Nanobody recognition of a YbjN domain-containing protein

A polar protein surface is already well served by water, so a binder must repay every group it buries with a suitable partner. The site considered here, on a YbjN domain-containing protein from Sphingomonadaceae, poses this problem across a set of strands and loops, where acidic and basic side chains lie among tyrosines and small nonpolar residues. A nanobody has to match that mixture in both charge and shape.

Target sequence: MKKRYFLLGLGLALGTLASSVQAKDDKPCGANMVCASDPNTIVAALQKAGYKAKLGKDGVGDPEIDSAASGYSFSIYFYDCVEHKQCAAIQFYVSFEADPQNTEAFANKWNTDKRFLRARVNDKKELVFDHDVSTIGGLNQTNFADLLEWMASALNDVRAYLNPKK

Starting nanobody sequence: QVQLQESGGGLVQAGGSLRLSCAASGRISSNYLMGWFRQAPGTEREFVAAISWSTGKTYYADSVKGRFTISIDKAKNTVYLQMNSLKPEDTAVYYCAAFENKHDVSGALYWGQGTQVTVSS

Predicted starting complex, target first:
Amino acid sequence: MKKRYFLLGLGLALGTLASSVQAKDDKPCGANMVCASDPNTIVAALQKAGYKAKLGKDGVGDPEIDSAASGYSFSIYFYDCVEHKQCAAIQFYVSFEADPQNTEAFANKWNTDKRFLRARVNDKKELVFDHDVSTIGGLNQTNFADLLEWMASALNDVRAYLNPKK
Amino acid sequence: QVQLQESGGGLVQAGGSLRLSCAASGRISSNYLMGWFRQAPGTEREFVAAISWSTGKTYYADSVKGRFTISIDKAKNTVYLQMNSLKPEDTAVYYCAAFENKHDVSGALYWGQGTQVTVSS
């Protein structure tokens, strides 16, 4: 019995497995919830809580909201987005121009003494404060309003920290 | 201190491809994005693509999405821009940049010198 080998002509499908970017938050925002996946829910929740909200885009085209509290302007940046949509997290962000007091030790004292906002000094000697929040599953209105009160309180602490009385 | 040097620019026919490289000297902080911008004569510098140094998350301008691919090689301290299906409107000086975060790309911490890309019809 002669054995024949069949060369299966496997056409060389050089299938580059294209890495598909999958959204962390791929579900619709629930009714009356606050979600990074629907920036308008954050705008509405800000306005309902008495804060201004201007929806725009950041430098790479992801959503951004500008707001203010406690006499400071601040931004809400969006993270874990897919093609500028389906974002899963937000970041509260405020920065201050370069100043000789903006040292790593100055920022570390804040981080030792305070909660919510983390502080750092960047390569331009700007002082940056930020806080990240996941919105996977949606935040309810009470939870989001409380986060805004934390932000307003933290910004009052920033003012006192930058302007100590002797 | 980071210094950025672009290479790989040149003249190419429409429909062709180029690969730009940007070599960084010095350490790139994990919180940085590396990116590409371009400027044609008489226009503002525009965002092309960016990649997070730590996570590899990519961002593209709508005008280049699906044609350009940004990537990094951490061992070589280098960022690449693979440009496919090139069009005459892609003609510009291409700049490499390092910036702290995605939301202030115009405030880049470091810029390269630029490399010319010319796409002929």

All structures and outcomes below are computed predictions about the interface, not measurements. Residues are numbered sequentially along each chain, without an antibody numbering scheme. Each mutant is made from the best design so far and compared with it.

Mutant 1. In the E100Q variant, the binder's predicted hold on the target is about the same. Glu100, in the binder's CDR3 loop, forms a salt bridge with target Arg120 and a hydrogen bond with Asn122. The neutral glutamine turns instead to target Asp123, resting against it and hydrogen bonding to its side chain and backbone, while binder Tyr110 loses its own bond to that aspartate. The gains and losses appear to cancel, and Glu100 stays.

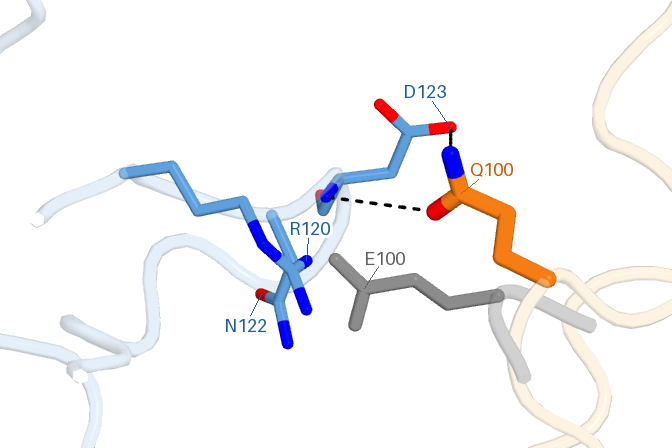
The E100Q swap with target Arg120, Asn122 and Asp123, showing the old side chain in gray, the new one in orange and target residues in blue. Here and below, any dashes link polar atoms that lie close in one sampled model; a bond that most other predictions lack is treated as absent in the text.

Mutant 2. The swap Y32R improves predicted affinity for the target. Tyr32 in CDR1 hydrogen bonds to Asp123 in a target loop, and arginine turns this into a salt bridge, plausibly a better match for the carboxylate. Other shifts may contribute. Binder His103 gains hydrogen bonds to the backbone of target Gly59 and to Gln91, but leaves Asp58. Binder Phe47 loses contact with target Val60, and binder Glu100 approaches the like charge of target Glu126. Y32R is carried forward.

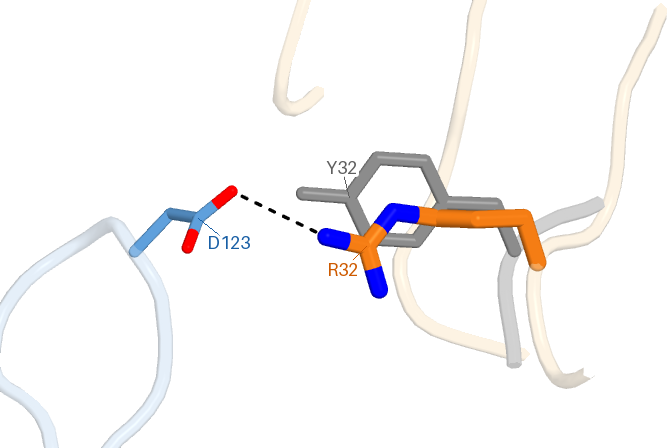
The Y32R swap with target Asp123.

Mutant 3. The binder carrying A108L is predicted to underperform the best design so far. Ala108 in CDR3 only grazes target Lys124, and the larger leucine does no more, so the added nonpolar surface finds no partner. The hydrogen bond from binder Tyr110 to target Asp123 also disappears, which suggests that the bulk disturbs neighboring residues. Alanine is retained.

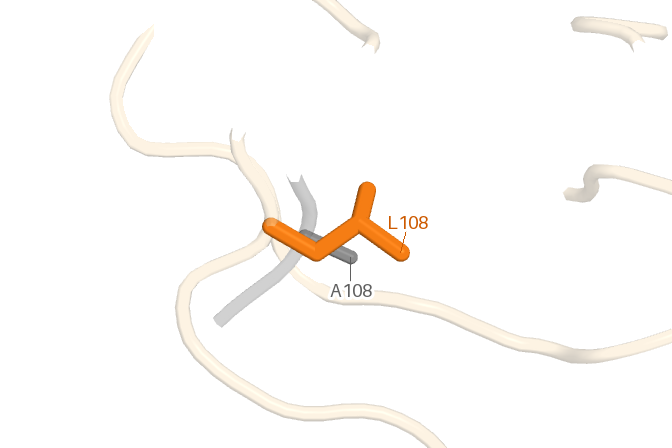
The A108L swap, with no target residue near enough to be drawn.

Mutant 4. According to the prediction, Y59L probably impairs recognition of the target severely. Tyr59 in CDR2 lies against Val60 in a target loop. With leucine, the binder cannot be placed reliably on the target, so there are no new contacts to interpret. Leucine is nonpolar but shorter and branched, and it may be a poor substitute for the broad face of a ring. Tyr59 stays.

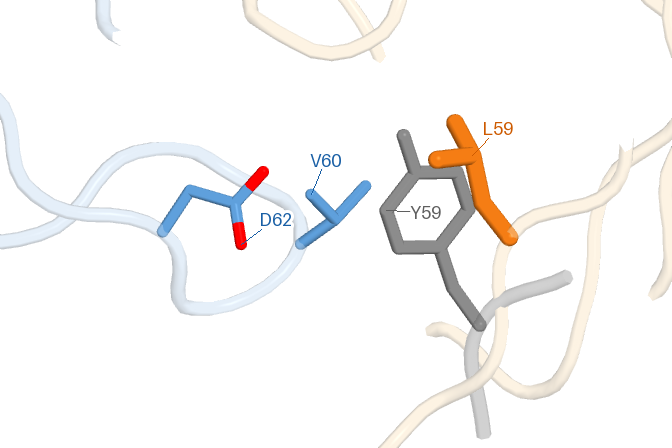
The Y59L swap with target Val60 and Asp62.

Mutant 5. If V105I is built into the binder, the target is expected to find it a tighter partner. Val105 in CDR3 rests on target Gly59, and isoleucine keeps the same contact. Because glycine has no side chain, its backbone is open to close approach, and a slightly larger branched residue may cover it more fully, although the contacts alone do not show why it helps. V105I joins Y32R in the best design so far.

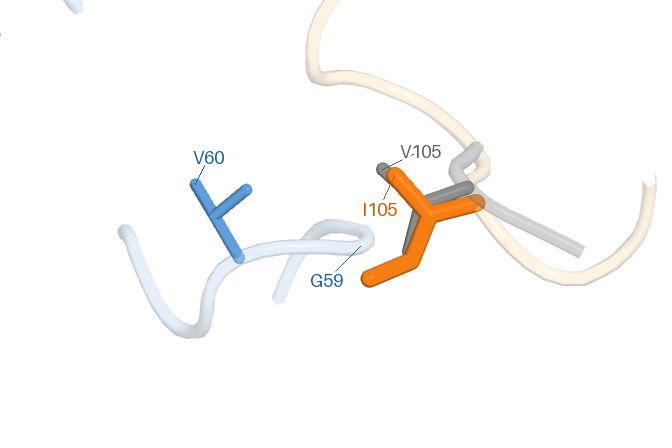
The V105I swap with target Gly59 and Val60.

Mutant 6. The effect of K102I on computed binding is a large reduction. Lys102 in CDR3 forms salt bridges with target Asp58 and Asp62 and a hydrogen bond to the backbone of Phe78. It also lies against target Val60 and Tyr79, while its own backbone pairs with that of Gly59. The isoleucine mutant yields no dependable bound arrangement. Isoleucine offers hydrocarbon but lacks the reach and positive charge that this acidic spot seems to need. Lysine is kept.

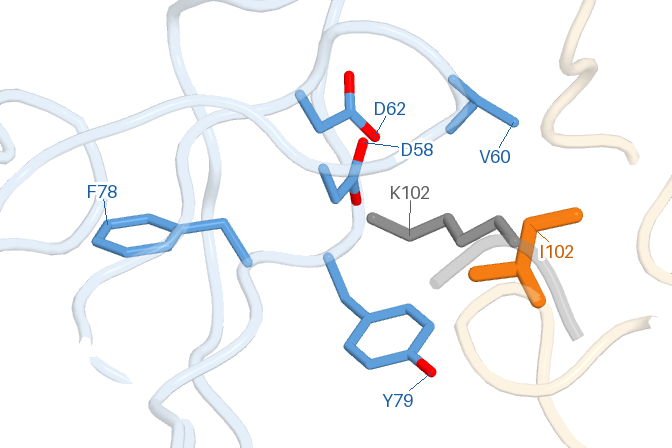
The K102I swap with target Asp58, Val60, Asp62, Phe78 and Tyr79.

Mutant 7. In the K57S variant, the binder's modelled hold on the target is weaker. Lys57 in CDR2 donates a hydrogen bond to the backbone of Cys81 in a target loop, whereas serine makes no lasting contact. Serine can also donate a hydrogen bond, but it is probably too short to span this gap. The swap is dropped.

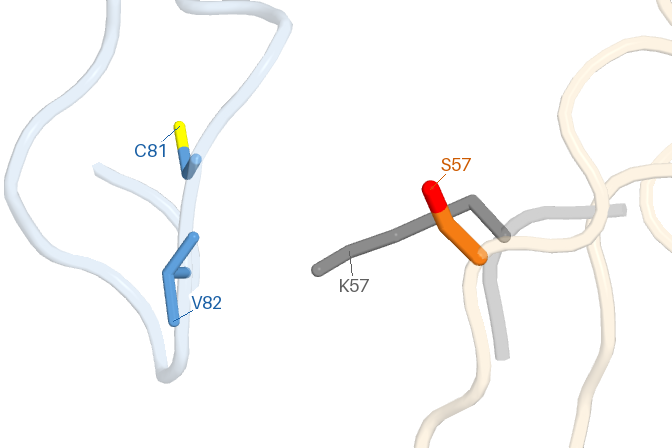
The K57S swap with target Cys81 and Val82.

Mutant 8. The swap Y59Q greatly weakens predicted affinity. It replaces the CDR2 ring that covers target Val60 with a flexible amide, and the binder's position on the target becomes uncertain. Since neither polar glutamine nor nonpolar leucine stands in for tyrosine, the ring's size and flat shape are the likely requirement. Tyr59 is again retained.

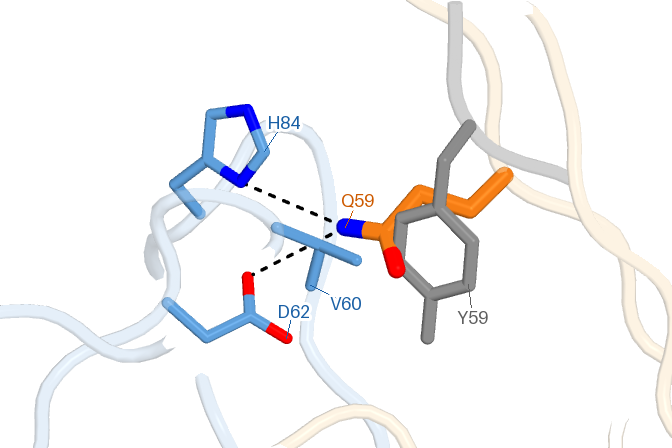
The Y59Q swap with target Val60, Asp62 and His84.

Mutant 9. The binder carrying K102Y falls far short of the best design so far in predicted binding. No trustworthy complex emerges. Tyrosine is long and can hydrogen bond, but it is rigid and uncharged and cannot reproduce the lysine's salt bridges to target Asp58 and Asp62. Together with K102I, this points to a need for a positive charge on a slender chain. Lys102 stays.

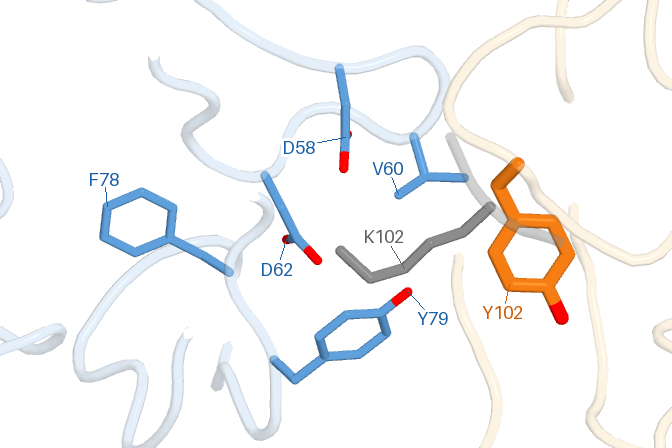
The K102Y swap with target Asp58, Val60, Asp62, Phe78 and Tyr79.

Mutant 10. As modelled, H103P probably does severe harm to recognition. In the best design so far, His103 in CDR3 sits against target Tyr77 and Tyr93, hydrogen bonds to Tyr79 and pairs backbone to backbone with Gly59. The proline mutant has no reliable placement. Proline removes both the polar aromatic ring and the backbone NH, and it restricts the loop's shape, so any of these changes could be responsible. Histidine is kept.

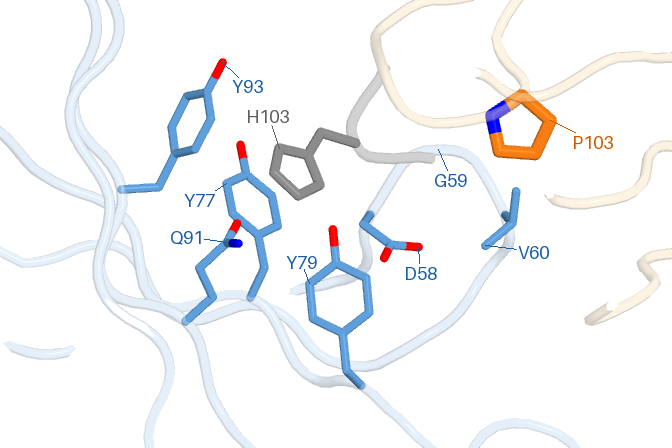
The H103P variant laid onto the earlier design's pose, with target Asp58, Gly59, Val60, Tyr77, Tyr79, Gln91 and Tyr93.

Mutant 11. If D104Y is introduced, the target is expected to find the binder a far looser partner. Asp104 in CDR3 only brushes target Gly59. Tyrosine reaches target Tyr77, packing against it and forming a hydrogen bond, and the backbone of binder Ala108 gains a bond to target Lys124. These added contacts do not explain the loss. The aspartate may support the loop's conformation, or the ring may fit only at the cost of strain. Asp104 remains.

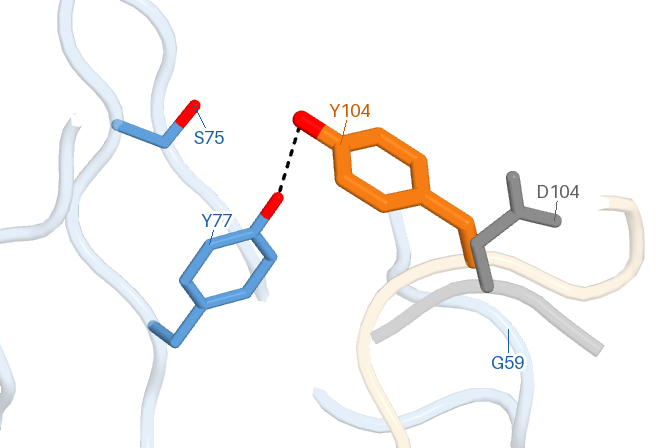
The D104Y swap with target Gly59, Ser75 and Tyr77.

Mutant 12. The effect of Y59L, now made in a binder that includes V105I, is again a large reduction in predicted binding. This time the contacts can be read, and leucine does lie against target Val60, as tyrosine does. Elsewhere, binder framework residue Lys65 loses its salt bridge with target Glu83, while the backbone of binder Ala108 gains a bond to target Lys124. Touching Val60 is apparently not enough, and the ring may also help to seat the adjoining framework. The swap is not kept.

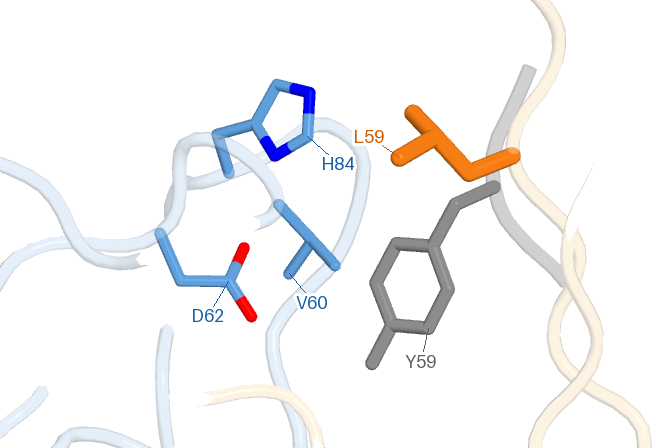
The Y59L swap with target Val60, Asp62 and His84.

Mutant 13. In the N31S variant, the binder's predicted hold on the target is stronger. Asn31 in CDR1 makes only glancing contact with target Arg120, and serine has no persistent partner, so the contacts leave the gain unexplained. A smaller polar residue may simply be easier to accommodate at the rim, next to binder Arg32. N31S is carried forward with Y32R and V105I.

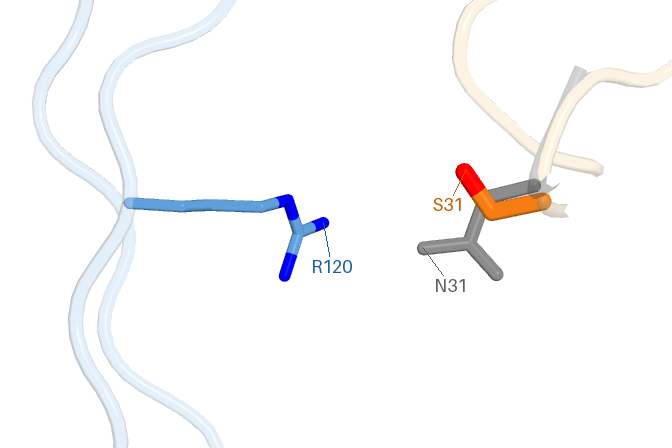
The N31S swap with target Arg120.

Mutant 14. The swap S106P sharply lowers computed affinity. Neither serine nor proline at this CDR3 position keeps in contact with the target, yet binder Lys102 and His103 both lose their backbone hydrogen bonds to target Gly59. Proline probably bends the loop out of the shape that this pairing requires. Binder Glu100 is no longer close to target Glu126, but any relief of repulsion seems too small to compensate. Ser106 stays.

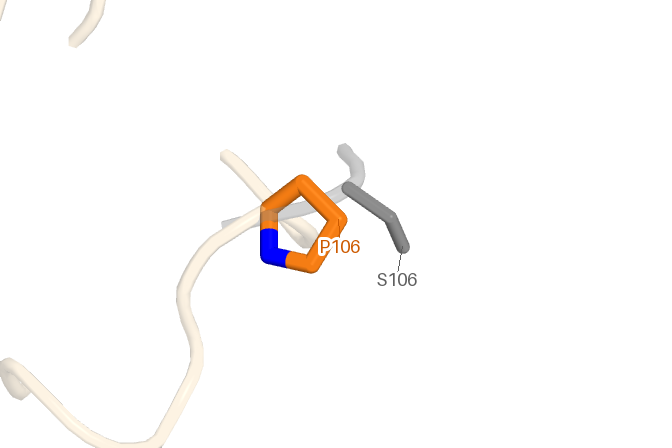
The S106P swap, with no target residue near enough to be drawn.

Mutant 15. The binder carrying N101S roughly matches the best design so far in predicted binding. Asn101 in CDR3 skims target Tyr79, Tyr93 and Arg120, and serine gives up these marginal contacts. Binder Glu100 loses its hydrogen bond to target Asn122 but also escapes the like charge of Glu126, changes that may offset each other. Asn101 is retained.

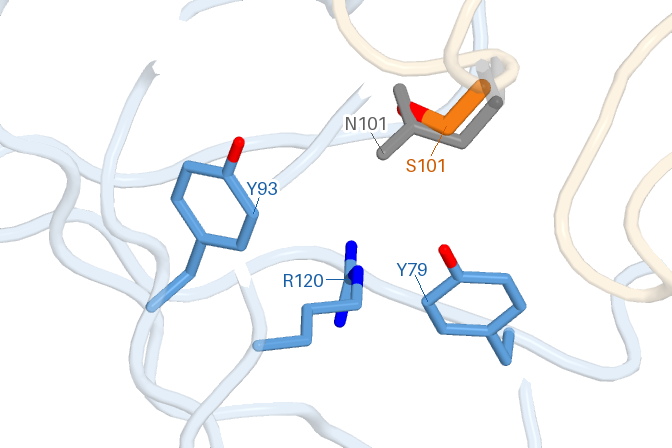
The N101S swap with target Tyr79, Tyr93 and Arg120.

The best design overall is N31S+Y32R+V105I. It is predicted to bind far better than the starting nanobody, and its interface is modelled with confidence.

Final sequence: QVQLQESGGGLVQAGGSLRLSCAASGRISSSRLMGWFRQAPGTEREFVAAISWSTGKTYYADSVKGRFTISIDKAKNTVYLQMNSLKPEDTAVYYCAAFENKHDISGALYWGQGTQVTVSS

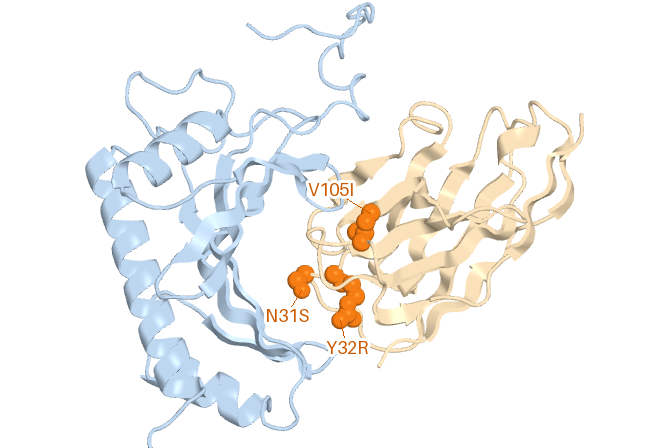
The whole final complex, with the target in pale blue, the binder in pale orange and the side chains changed by N31S+Y32R+V105I as orange spheres.

The predictions favor a binder whose CDR3 follows the backbone of target Gly59 and presents side chains to the strands beside it. Binder position 102 calls for a long, positive side chain, here lysine, to meet target Asp58 and Asp62. Histidine at 103 suits the cluster of target tyrosines, and isoleucine at 105 does better than valine over Gly59. In CDR2, the preference is for a tyrosine ring at 59 against target Val60 and for the reach of lysine at 57 toward the backbone of target Cys81. In CDR1, it is for arginine at 32 opposite target Asp123, with a small serine at 31.

Binder positions 100 and 101 tolerate the modest polar swaps tried. What the predictions advise against is removing the charge at 102, replacing the ring at 59, shortening 57, adding bulk at 104 or 108, and placing proline at 103 or 106. At this site, an added contact appears to be worth less than preserving the charge pairing of Lys102 and the loop shape that delivers it.